Side-chain replacements in a nanobody against ECF sigma-E

The target was the ECF RNA polymerase sigma-E factor from Myxococcota.

Target sequence: MSDAQLLRAWADGDKRAGEQLFERHFEAIARFFRNKLPADTQHEDLIQQTFLGCVEARDRFRGDSSFRSFLYAIAHNQLAKHWRSRSRDRVDLKSVSAFDLDPSPSAALARDQDQHQLLLALRRIPLDSQVALELHYWEAMTAAEIGEVLGVPLGTAKTRLRRAKQLLEAELRALDGGLRVEPTGTRLDTWARELKDALFEDPT

Starting nanobody, numbered sequentially along the chain: QLQLVESGGGLVQAGGSLRLSCTASGSPSLMGWFRQGPGKEREFVAYIMVGIGFTYYADSVKGRFTISRDNAKNTLYLQMNSLKSEDTAVYYCAADEEFTFKWDVWGKGTRVTVSS

Structure prediction before any mutation:
């Protein structure tokens, strides 16, 4: 069954369809939240609220965009709501980073010094830039799909991805312990893709 | 009305093992374990989707705890290995009948104390 068919069946009371849809997309949504939340936050509530929000918003899904873009747009809204609820000030994901909001980094995934530095650098760029790069590198989303997630036109999404990569490169150069080799082009792309595996492997 | 009865709590030394049980009077969509340590907020431990057997664990217990269910007996288990002092808590069985993530049915809890 397609994602759209499962969503409709779930909303009509078929709990098994909801379980299948959840299982199908669970890892992707877990990855979405993993590196963008406070160190003391269990991310499973946000995963659950994302899928519940999917059912609640089902009438807005017309199939003119991918189901993934729809799902990540809801996850993005849950991310924004979470950070706003913790802050005394209004949080703008275009301008603040996870590090600005919680400087208490976790080193739990640090198997490789370069991978650890990349993880830290990702947390130091604005959250919407981090979202764009992680969706691009880890989920192979197009600029058009990322635009749908962020609620911006394609041209704006392309510009934001380019700027997000520039911001990431600048943060990598600024970090203590530096990289042996300047992070440019294909090398940065390779490191970002490899970090996905490090982020979700059990660090024995 | 769905009812949940926990058992299996007790005192155990650090590094030890303990198995919790939770008997349900029916078959909800989700069953899970939560815990509340001294002076702390209640936190998620693990859950299972009864229909498909999907399991999910909090990072703090992954690899040490195993959730499972005997469908014939409507009984949920939590096997806890390599216990640490920070695992000391009241452990609650919980259920979600409608797959809404509201966790609207709770047991009374069973106490686990891990001594050093």
């Amino acid at each position: 069954m397609s994602d759209a068919q499962l969503l409709r069946a779930w909303a009509d009371g078929d709990k098994r369809a909801g379980e299948q849809l959840f299982e199908r997309h669970f890892e992707a949504i877990a990855r979405f939240f993993r590196n963008k939340l406070p160190a003391d936050t269990q991310h499973e509530d946000l995963i659950q609220q994302t899928f519940l929000g999917c059912v609640e918003a089902r009438d807005r899904f017309r199939g003119d965009s991918s189901f993934r873009s729809f799902l990540y747009a809801i996850a993005h809204n849950q991310l924004a709501k979470h950070w706003r609820s913790r802050s005394r000030d209004r949080v703008d994901l275009k301008s603040v980073s996870a590090f600005d909001l919680d400087p208490s980094p976790s080193a739990a995934l640090a198997r490789d010094q370069d991978q650890h530095q990349l993880l830290l650098a990702l947390r130091r760029i604005p959250l919407d830039s981090q979202v764009a790069l992680e969706l691009h590198y880890w989920e192979a989303m197009t600029a058009a799909e990322i635009g749908e997630v962020l609620g911006v036109p394609l041209g704006t999404a392309k510009t934001r991805l380019r700027r997000a990569k520039q911001l990431l490169e600048a943060e990598l150069r600024a970090l203590d312990g530096g990289l042996r080799v300047e992070p440019t082009g294909t090398r940065l792309d390779t490191w970002a893709r490899e970090l996905k595996d490090a982020l979700f492997e059990d660090p024995t | 009305q769905l009812q949940l009865v926990e058992s299996g709590g007790g005192l155990v030394q650090a590094g030890g093992s303990l198995r919790l049980s939770c008997t349900a009077s029916g078959s909800p969509s989700l069953m899970g374990w939560f815990r509340q340590g001294p002076g702390k907020e209640r936190e998620f431990v693990a859950y299972i989707m009864v229909g498909i057997g999907f399991t999910y664990y909090a990072d703090s217990v992954k690899g040490r705890f195993t959730i499972s269910r005997d469908n014939a007996k409507n009984t949920l288990y939590l096997q806890m290995n390599s216990l640490k002092s920070e695992d000391t808590a009241v452990y609650y069985c919980a259920a979600d009948e409608e797959f809404t993530f509201k966790w609207d049915v709770w047991g009374k809890g069973t106490r686990v104390t891990v001594s050093s």

All the structures and binding effects that follow were predicted by computation, and none was measured.

The first variant changed the binder's Ile52 to Ser, and predicted binding afterwards was much stronger. The isoleucine had rested against the target's Glu19 and Glu23, with a backbone hydrogen bond to Glu19. Serine hydrogen-bonded to Glu23 instead, and the binder's Ser29 picked up a bond to Glu19. A small hydroxyl probably suited this acidic stretch of helix better than a branched hydrocarbon did. This variant became the current lead.

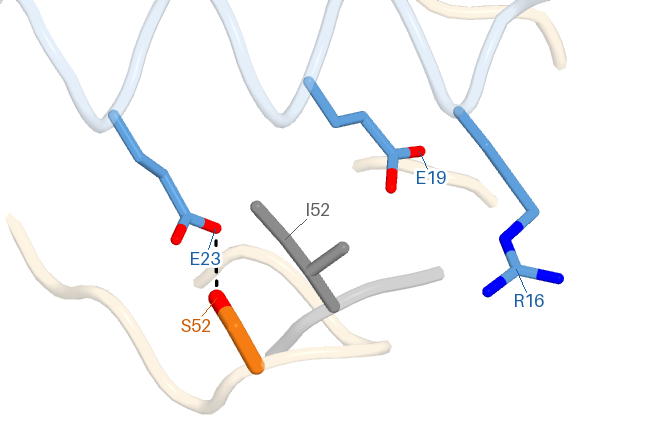
Ile52 to Ser, with the old side chain gray, the new one orange, and the target's Arg16, Glu19 and Glu23 blue. The close-ups each come from a single predicted structure, whose polar contacts are dashed; some don't hold up in repeat predictions, and the text doesn't count them.

Next came Tyr47 to Arg, Gly51 to Arg and Thr100 to Gln, and what they did, basically, was boost predicted binding. Where the tyrosine had only grazed the target, Arg47 lay against its Phe22 and formed a salt bridge with its Glu44. Arg51 reached the target's Arg16, despite their like charges, while Gln100 stayed peripheral. The binder's Phe99 also gained a backbone hydrogen bond to the target's Trp10. The salt bridge may have helped, but no replacement was tested alone. All three were carried forward.

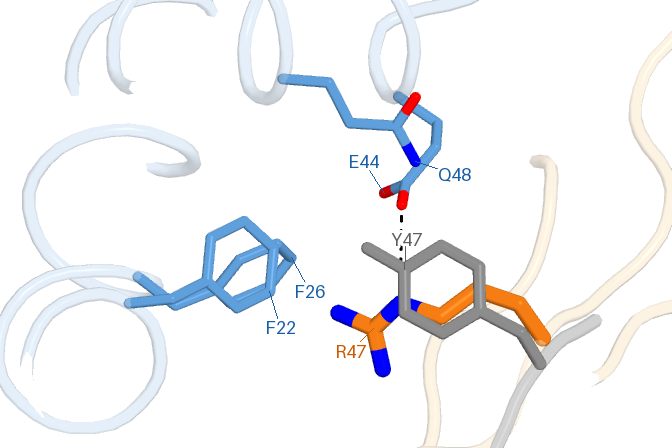
Tyr47 to Arg, beside the target's Phe22, Phe26, Glu44 and Gln48.

On a quick look, Arg47 to Tyr with Glu98 to Tyr seemed to hurt predicted binding. The restored Tyr47 touched the target's Phe22 and Glu44 but had no charge for the salt bridge, which may explain the loss. Position 98 only brushed the target's Lys15, before and after. The current lead stood.

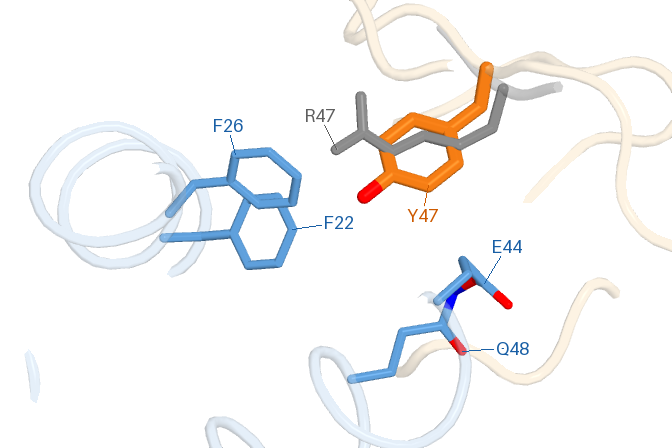
Arg47 to Tyr, with the target's Phe22, Phe26, Glu44 and Gln48.

The form carrying Arg47 to Asn and Met49 to Leu was predicted to grip the target more tightly. Asn47 traded the salt bridge for a hydrogen bond to the same target residue, Glu44. Methionine had touched the target's Glu19, Phe22 and Glu23, whereas leucine kept only Glu19. Meanwhile the binder's Phe44 settled against the target's Gln42, and the binder's Tyr56 against the target's Phe22. Perhaps the shorter side chains let their neighbors sit closer. This became the current lead.

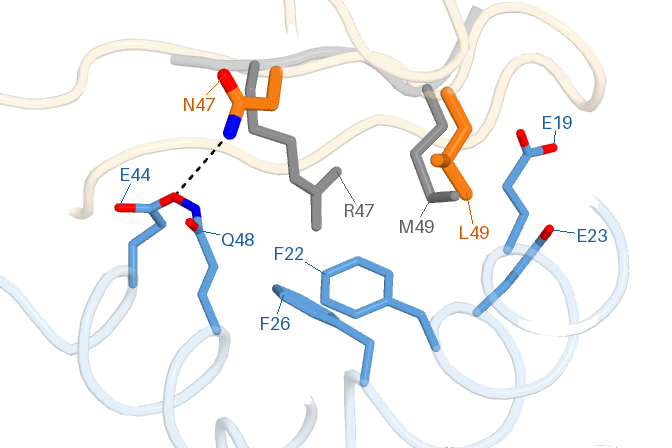
Arg47 to Asn and Met49 to Leu, near the target's Glu19, Phe22, Glu23 and Glu44.

Engineered into the current lead, Leu49 to Val roughly preserved modelled binding. Both side chains leaned on the target's Glu19, so either compact aliphatic residue apparently sufficed. Leucine was retained.

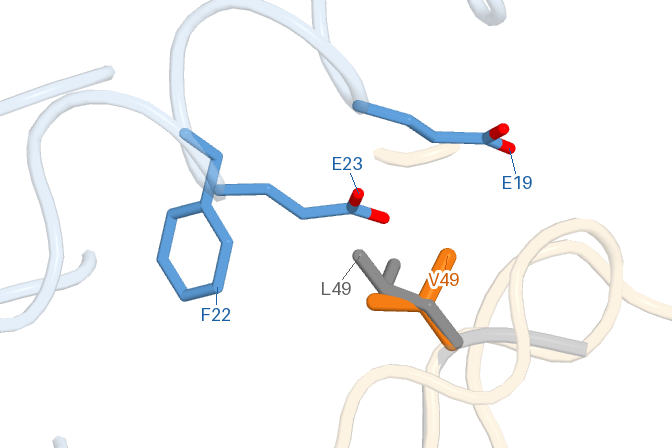
Leu49 to Val, beside the target's Glu19, Phe22 and Glu23.

Predicted binding after Arg51 to Asp was about the same. Arginine had a salt bridge to the target's Glu19 but sat near its positive Arg16. Aspartate still touched Arg16, and now faced a like charge in Glu19. With neighbors of both signs, either charge was probably a compromise. Arg51 stayed.

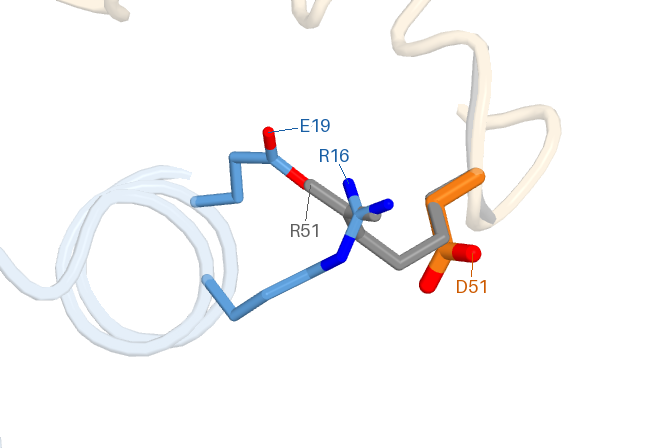
Arg51 to Asp, with the target's Arg16 and Glu19.

What Leu49 to Phe, Arg51 to Asn and Ser52 to Gly did together was sharply reduce predicted binding. No reliable pose emerged, so there were no new contacts to read. Glycine could not have kept serine's side-chain bond to the target's Glu23, and a ring at 49 may have crowded the site, but those are inferences. None was kept.

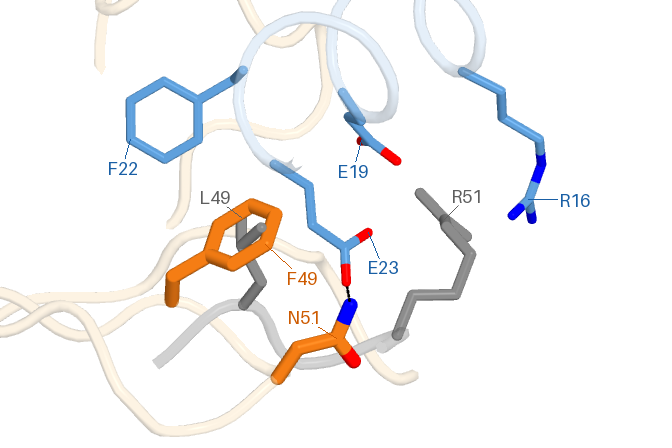
Leu49 to Phe and Arg51 to Asn, with the target's Arg16, Glu19, Phe22 and Glu23.

Briefly, Phe54 to Lys with Phe99 to Arg seemed to hurt predicted binding badly, and left the binder's placement uncertain. Phe54 had covered the target's Glu23 and Phe26, while Phe99 had nestled among the target's Trp10, Gly18, Glu19 and Phe22. Even with glutamates nearby, flexible positive chains were apparently poor substitutes for this pair of rings. Both phenylalanines stayed.

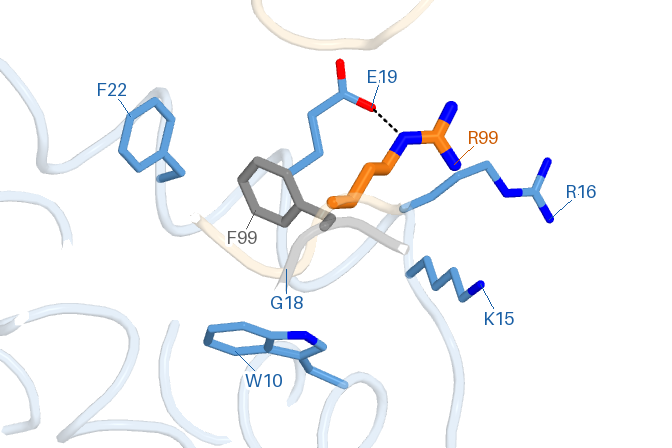
Phe99 to Arg, among the target's Trp10, Gly18, Glu19 and Phe22.

The binder with Phe54 to His, Tyr56 to Glu and Trp103 to Tyr was computed to grip far less tightly. His54 kept the old contacts, but Glu56 held only the target's Phe26, losing its Phe22 and Glu44. Tyr103 lacked tryptophan's hydrogen bond to the target's Gln48. A backbone bond to the target's Gln42 and a salt bridge to its Lys15 also disappeared. The damage may well have been shared, and the current lead remained.

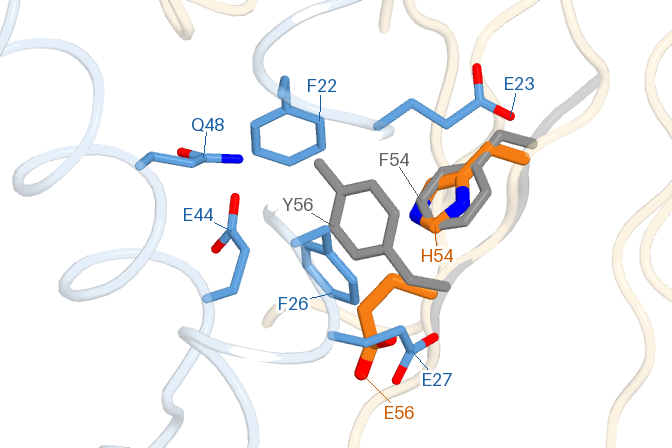
Tyr56 to Glu and Phe54 to His, near the target's Phe22, Glu23, Phe26 and Glu44.

Introduced alone, Leu49 to Lys greatly loosened predicted binding. Leucine had touched the target's Glu19, so a salt bridge might have seemed possible, yet no dependable complex was found. One reading is that partly burying a charge beside the target's Phe22 cost more than pairing could repay. Leucine stayed.

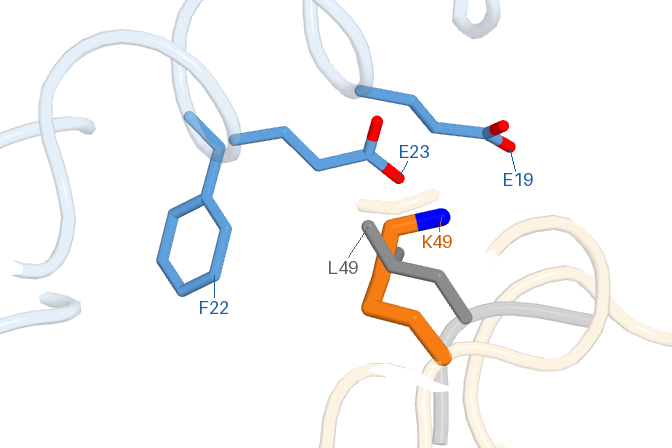
Leu49 to Lys, beside the target's Glu19, Phe22 and Glu23.

Modelled binding after Phe101 to Asp was much weaker, with no trustworthy pose. The ring had sat among the target's Trp10, Phe22, Gln48 and Leu52. That patch is mostly hydrophobic, and a short carboxylate would presumably neither fill it nor readily shed its water there. The replacement was dropped.

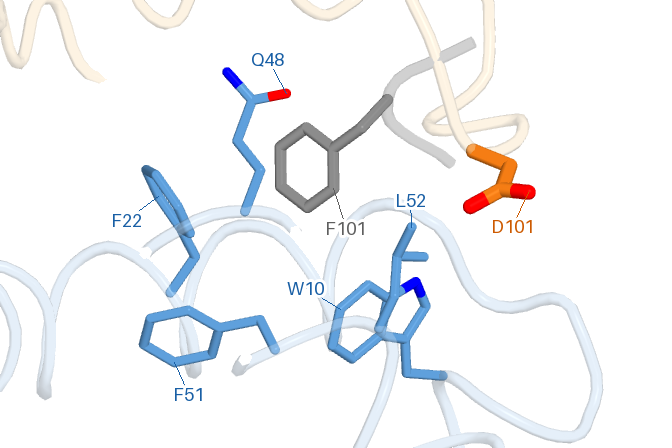
Phe101 to Asp, laid onto the earlier design's pose, with the target's Trp10, Phe22, Gln48 and Leu52.

What Ser29 to His, Tyr56 to Asp and Gln100 to Arg did was cut predicted binding severely. Ser29 had bonded to the target's Glu19, Tyr56 had spanned the target's Phe22, Phe26 and Glu44, and Gln100 had made little contact. Losing the tyrosine ring is a plausible cause, though without a credible pose the contacts could not settle it. The current lead was unchanged.

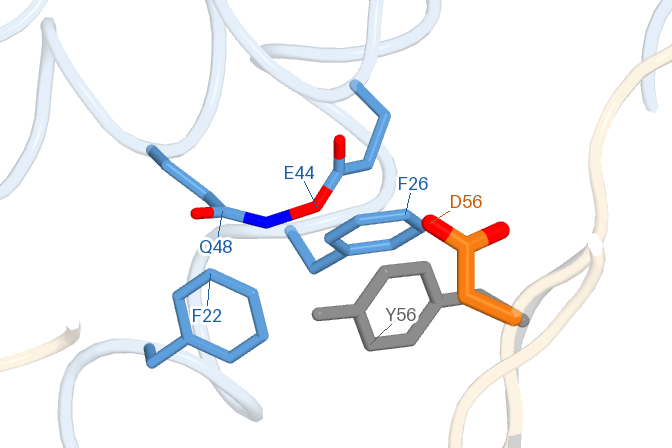
Tyr56 to Asp, overlaid on the earlier design's pose, with the target's Phe22, Phe26 and Glu44.

In short, Phe54 to Arg with Tyr56 to Met seemed to hurt modelled binding. Locally, little explained it: both kept their predecessors' partners, and Arg54 added salt bridges to the target's Glu23 and Glu27. Elsewhere, however, the binder's Phe44 let go of the target's Gln42, and the binder's Asp59 lost its salt bridge to the target's Arg34. The new pairings may have come at the expense of the wider fit. Neither replacement was kept.

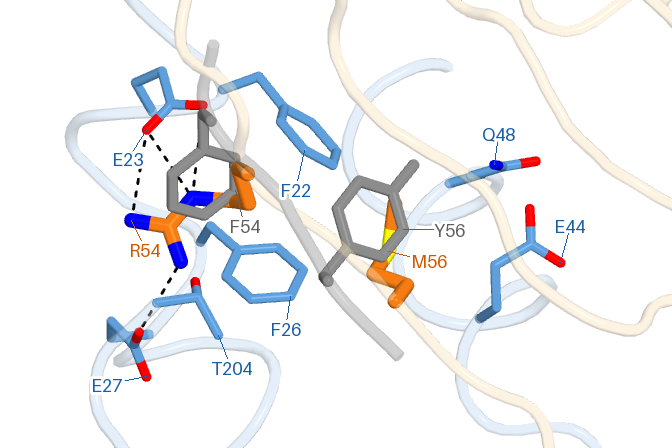
Phe54 to Arg and Tyr56 to Met, near the target's Phe22, Glu23, Phe26, Glu27 and Glu44.

The form with Asn47 to His and Leu49 to Tyr was predicted to hold the target far less tightly. His47 still bonded to the target's Glu44, while Tyr49 left the target's Glu19 for its Phe22, Glu44 and Gln48, making new hydrogen bonds. But the binder's Ser52 and Phe54 both lost their hold on the target's Glu23, and the backbone bond to its Gln42 went too. The added bulk probably shifted the binder, and the variant was set aside.

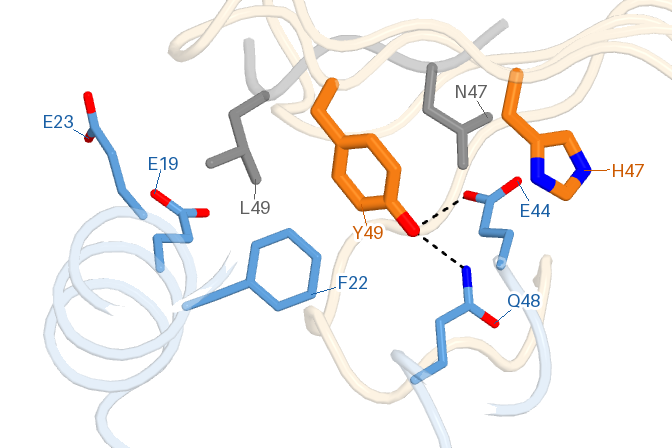
Leu49 to Tyr and Asn47 to His, with the target's Glu19, Phe22, Glu23, Glu44 and Gln48.

Built into the current lead, Leu49 to Asn, Tyr56 to Ile and Trp103 to Ser greatly loosened computed binding. The original residues had touched the target's Glu19, covered its Phe22, Phe26 and Glu44, and bonded to its Gln48, respectively. The variant could not be placed with confidence, so the cause stayed unresolved, and it went no further.

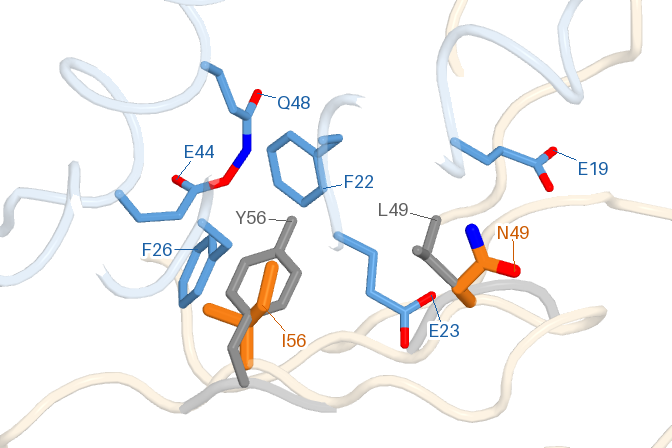
Tyr56 to Ile and Leu49 to Asn, laid onto the earlier design's pose, near the target's Glu19, Phe22, Phe26 and Glu44.

Predicted binding after Phe54 to Ser was weaker. Serine gained a hydrogen bond to the target's Glu23 but no longer reached its Phe26, and the binder's Phe44 stopped nestling against the target's Gln42. The new bond apparently did not repay the lost aromatic contact, so phenylalanine stayed.

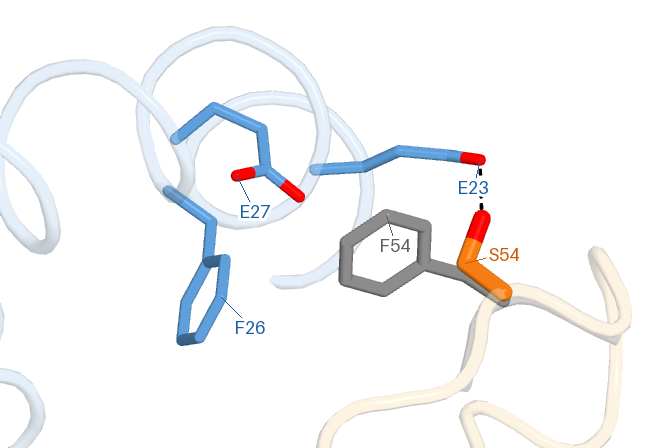
Phe54 to Ser, beside the target's Glu23, Phe26 and Glu27.

What Phe101 to Asn did, basically, was reduce predicted binding by a wide margin. Asparagine touched the target's Phe51 and Leu52 but gave up its Trp10, Phe22 and Gln48. Surrounding contacts rearranged, with the binder's Leu30 and Leu49 meeting the target's Phe22 as the binder's Tyr56 left it. Since both a neutral amide and aspartate fared badly here, the likely problem was losing the large hydrophobic ring. Phe101 was retained.

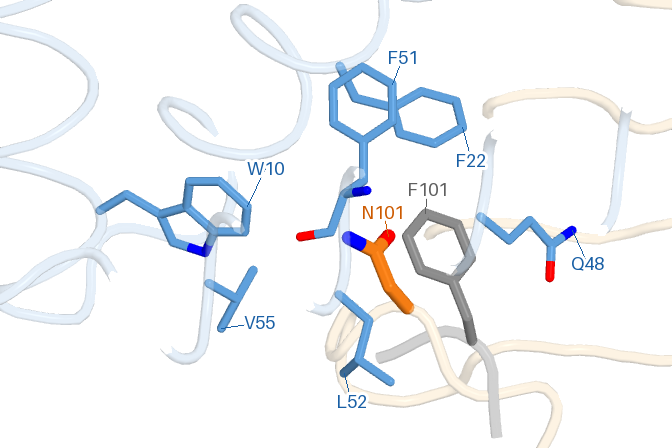
Phe101 to Asn, among the target's Trp10, Phe22, Gln48, Phe51 and Leu52.

The best design overall was therefore the fourth variant, carrying Tyr47 to Asn, Met49 to Leu, Gly51 to Arg, Ile52 to Ser and Thr100 to Gln. Its interface was modelled with confidence, and it was predicted to bind far better than the starting nanobody.

Final sequence: QLQLVESGGGLVQAGGSLRLSCTASGSPSLMGWFRQGPGKEREFVANILVRSGFTYYADSVKGRFTISRDNAKNTLYLQMNSLKSEDTAVYYCAADEEFQFKWDVWGKGTRVTVSS

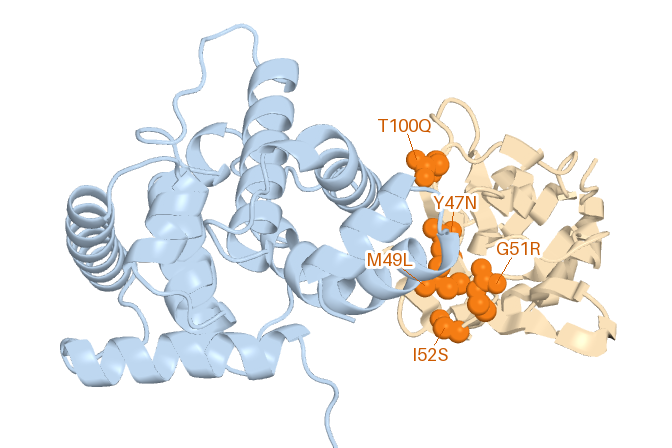
The whole final complex, with the target pale blue, the binder pale orange, and side chains that differ from the start as orange spheres.

Against this target, the predictions favored an aromatic core with polar partners around it. The binder's Phe54, Tyr56, Phe99 and Phe101 covered the target's Trp10, Phe22, Phe26 and Leu52. Single replacements supported a ring at 101 most strongly and at 54 as well, while the evidence for 56 and 99 came only from combinations.

Around that core, they favored a small hydrogen-bonding residue at binder position 52, facing the target's Glu23, and leucine or valine at 49, alongside Asn47 facing the target's Glu44. Binder position 51 tolerated either charge. They disfavored charged or small polar replacements for the core rings, lysine and probably bulky rings at 49, and new local bonds gained while outlying contacts, such as those to the target's Gln42 and Arg34, slipped away.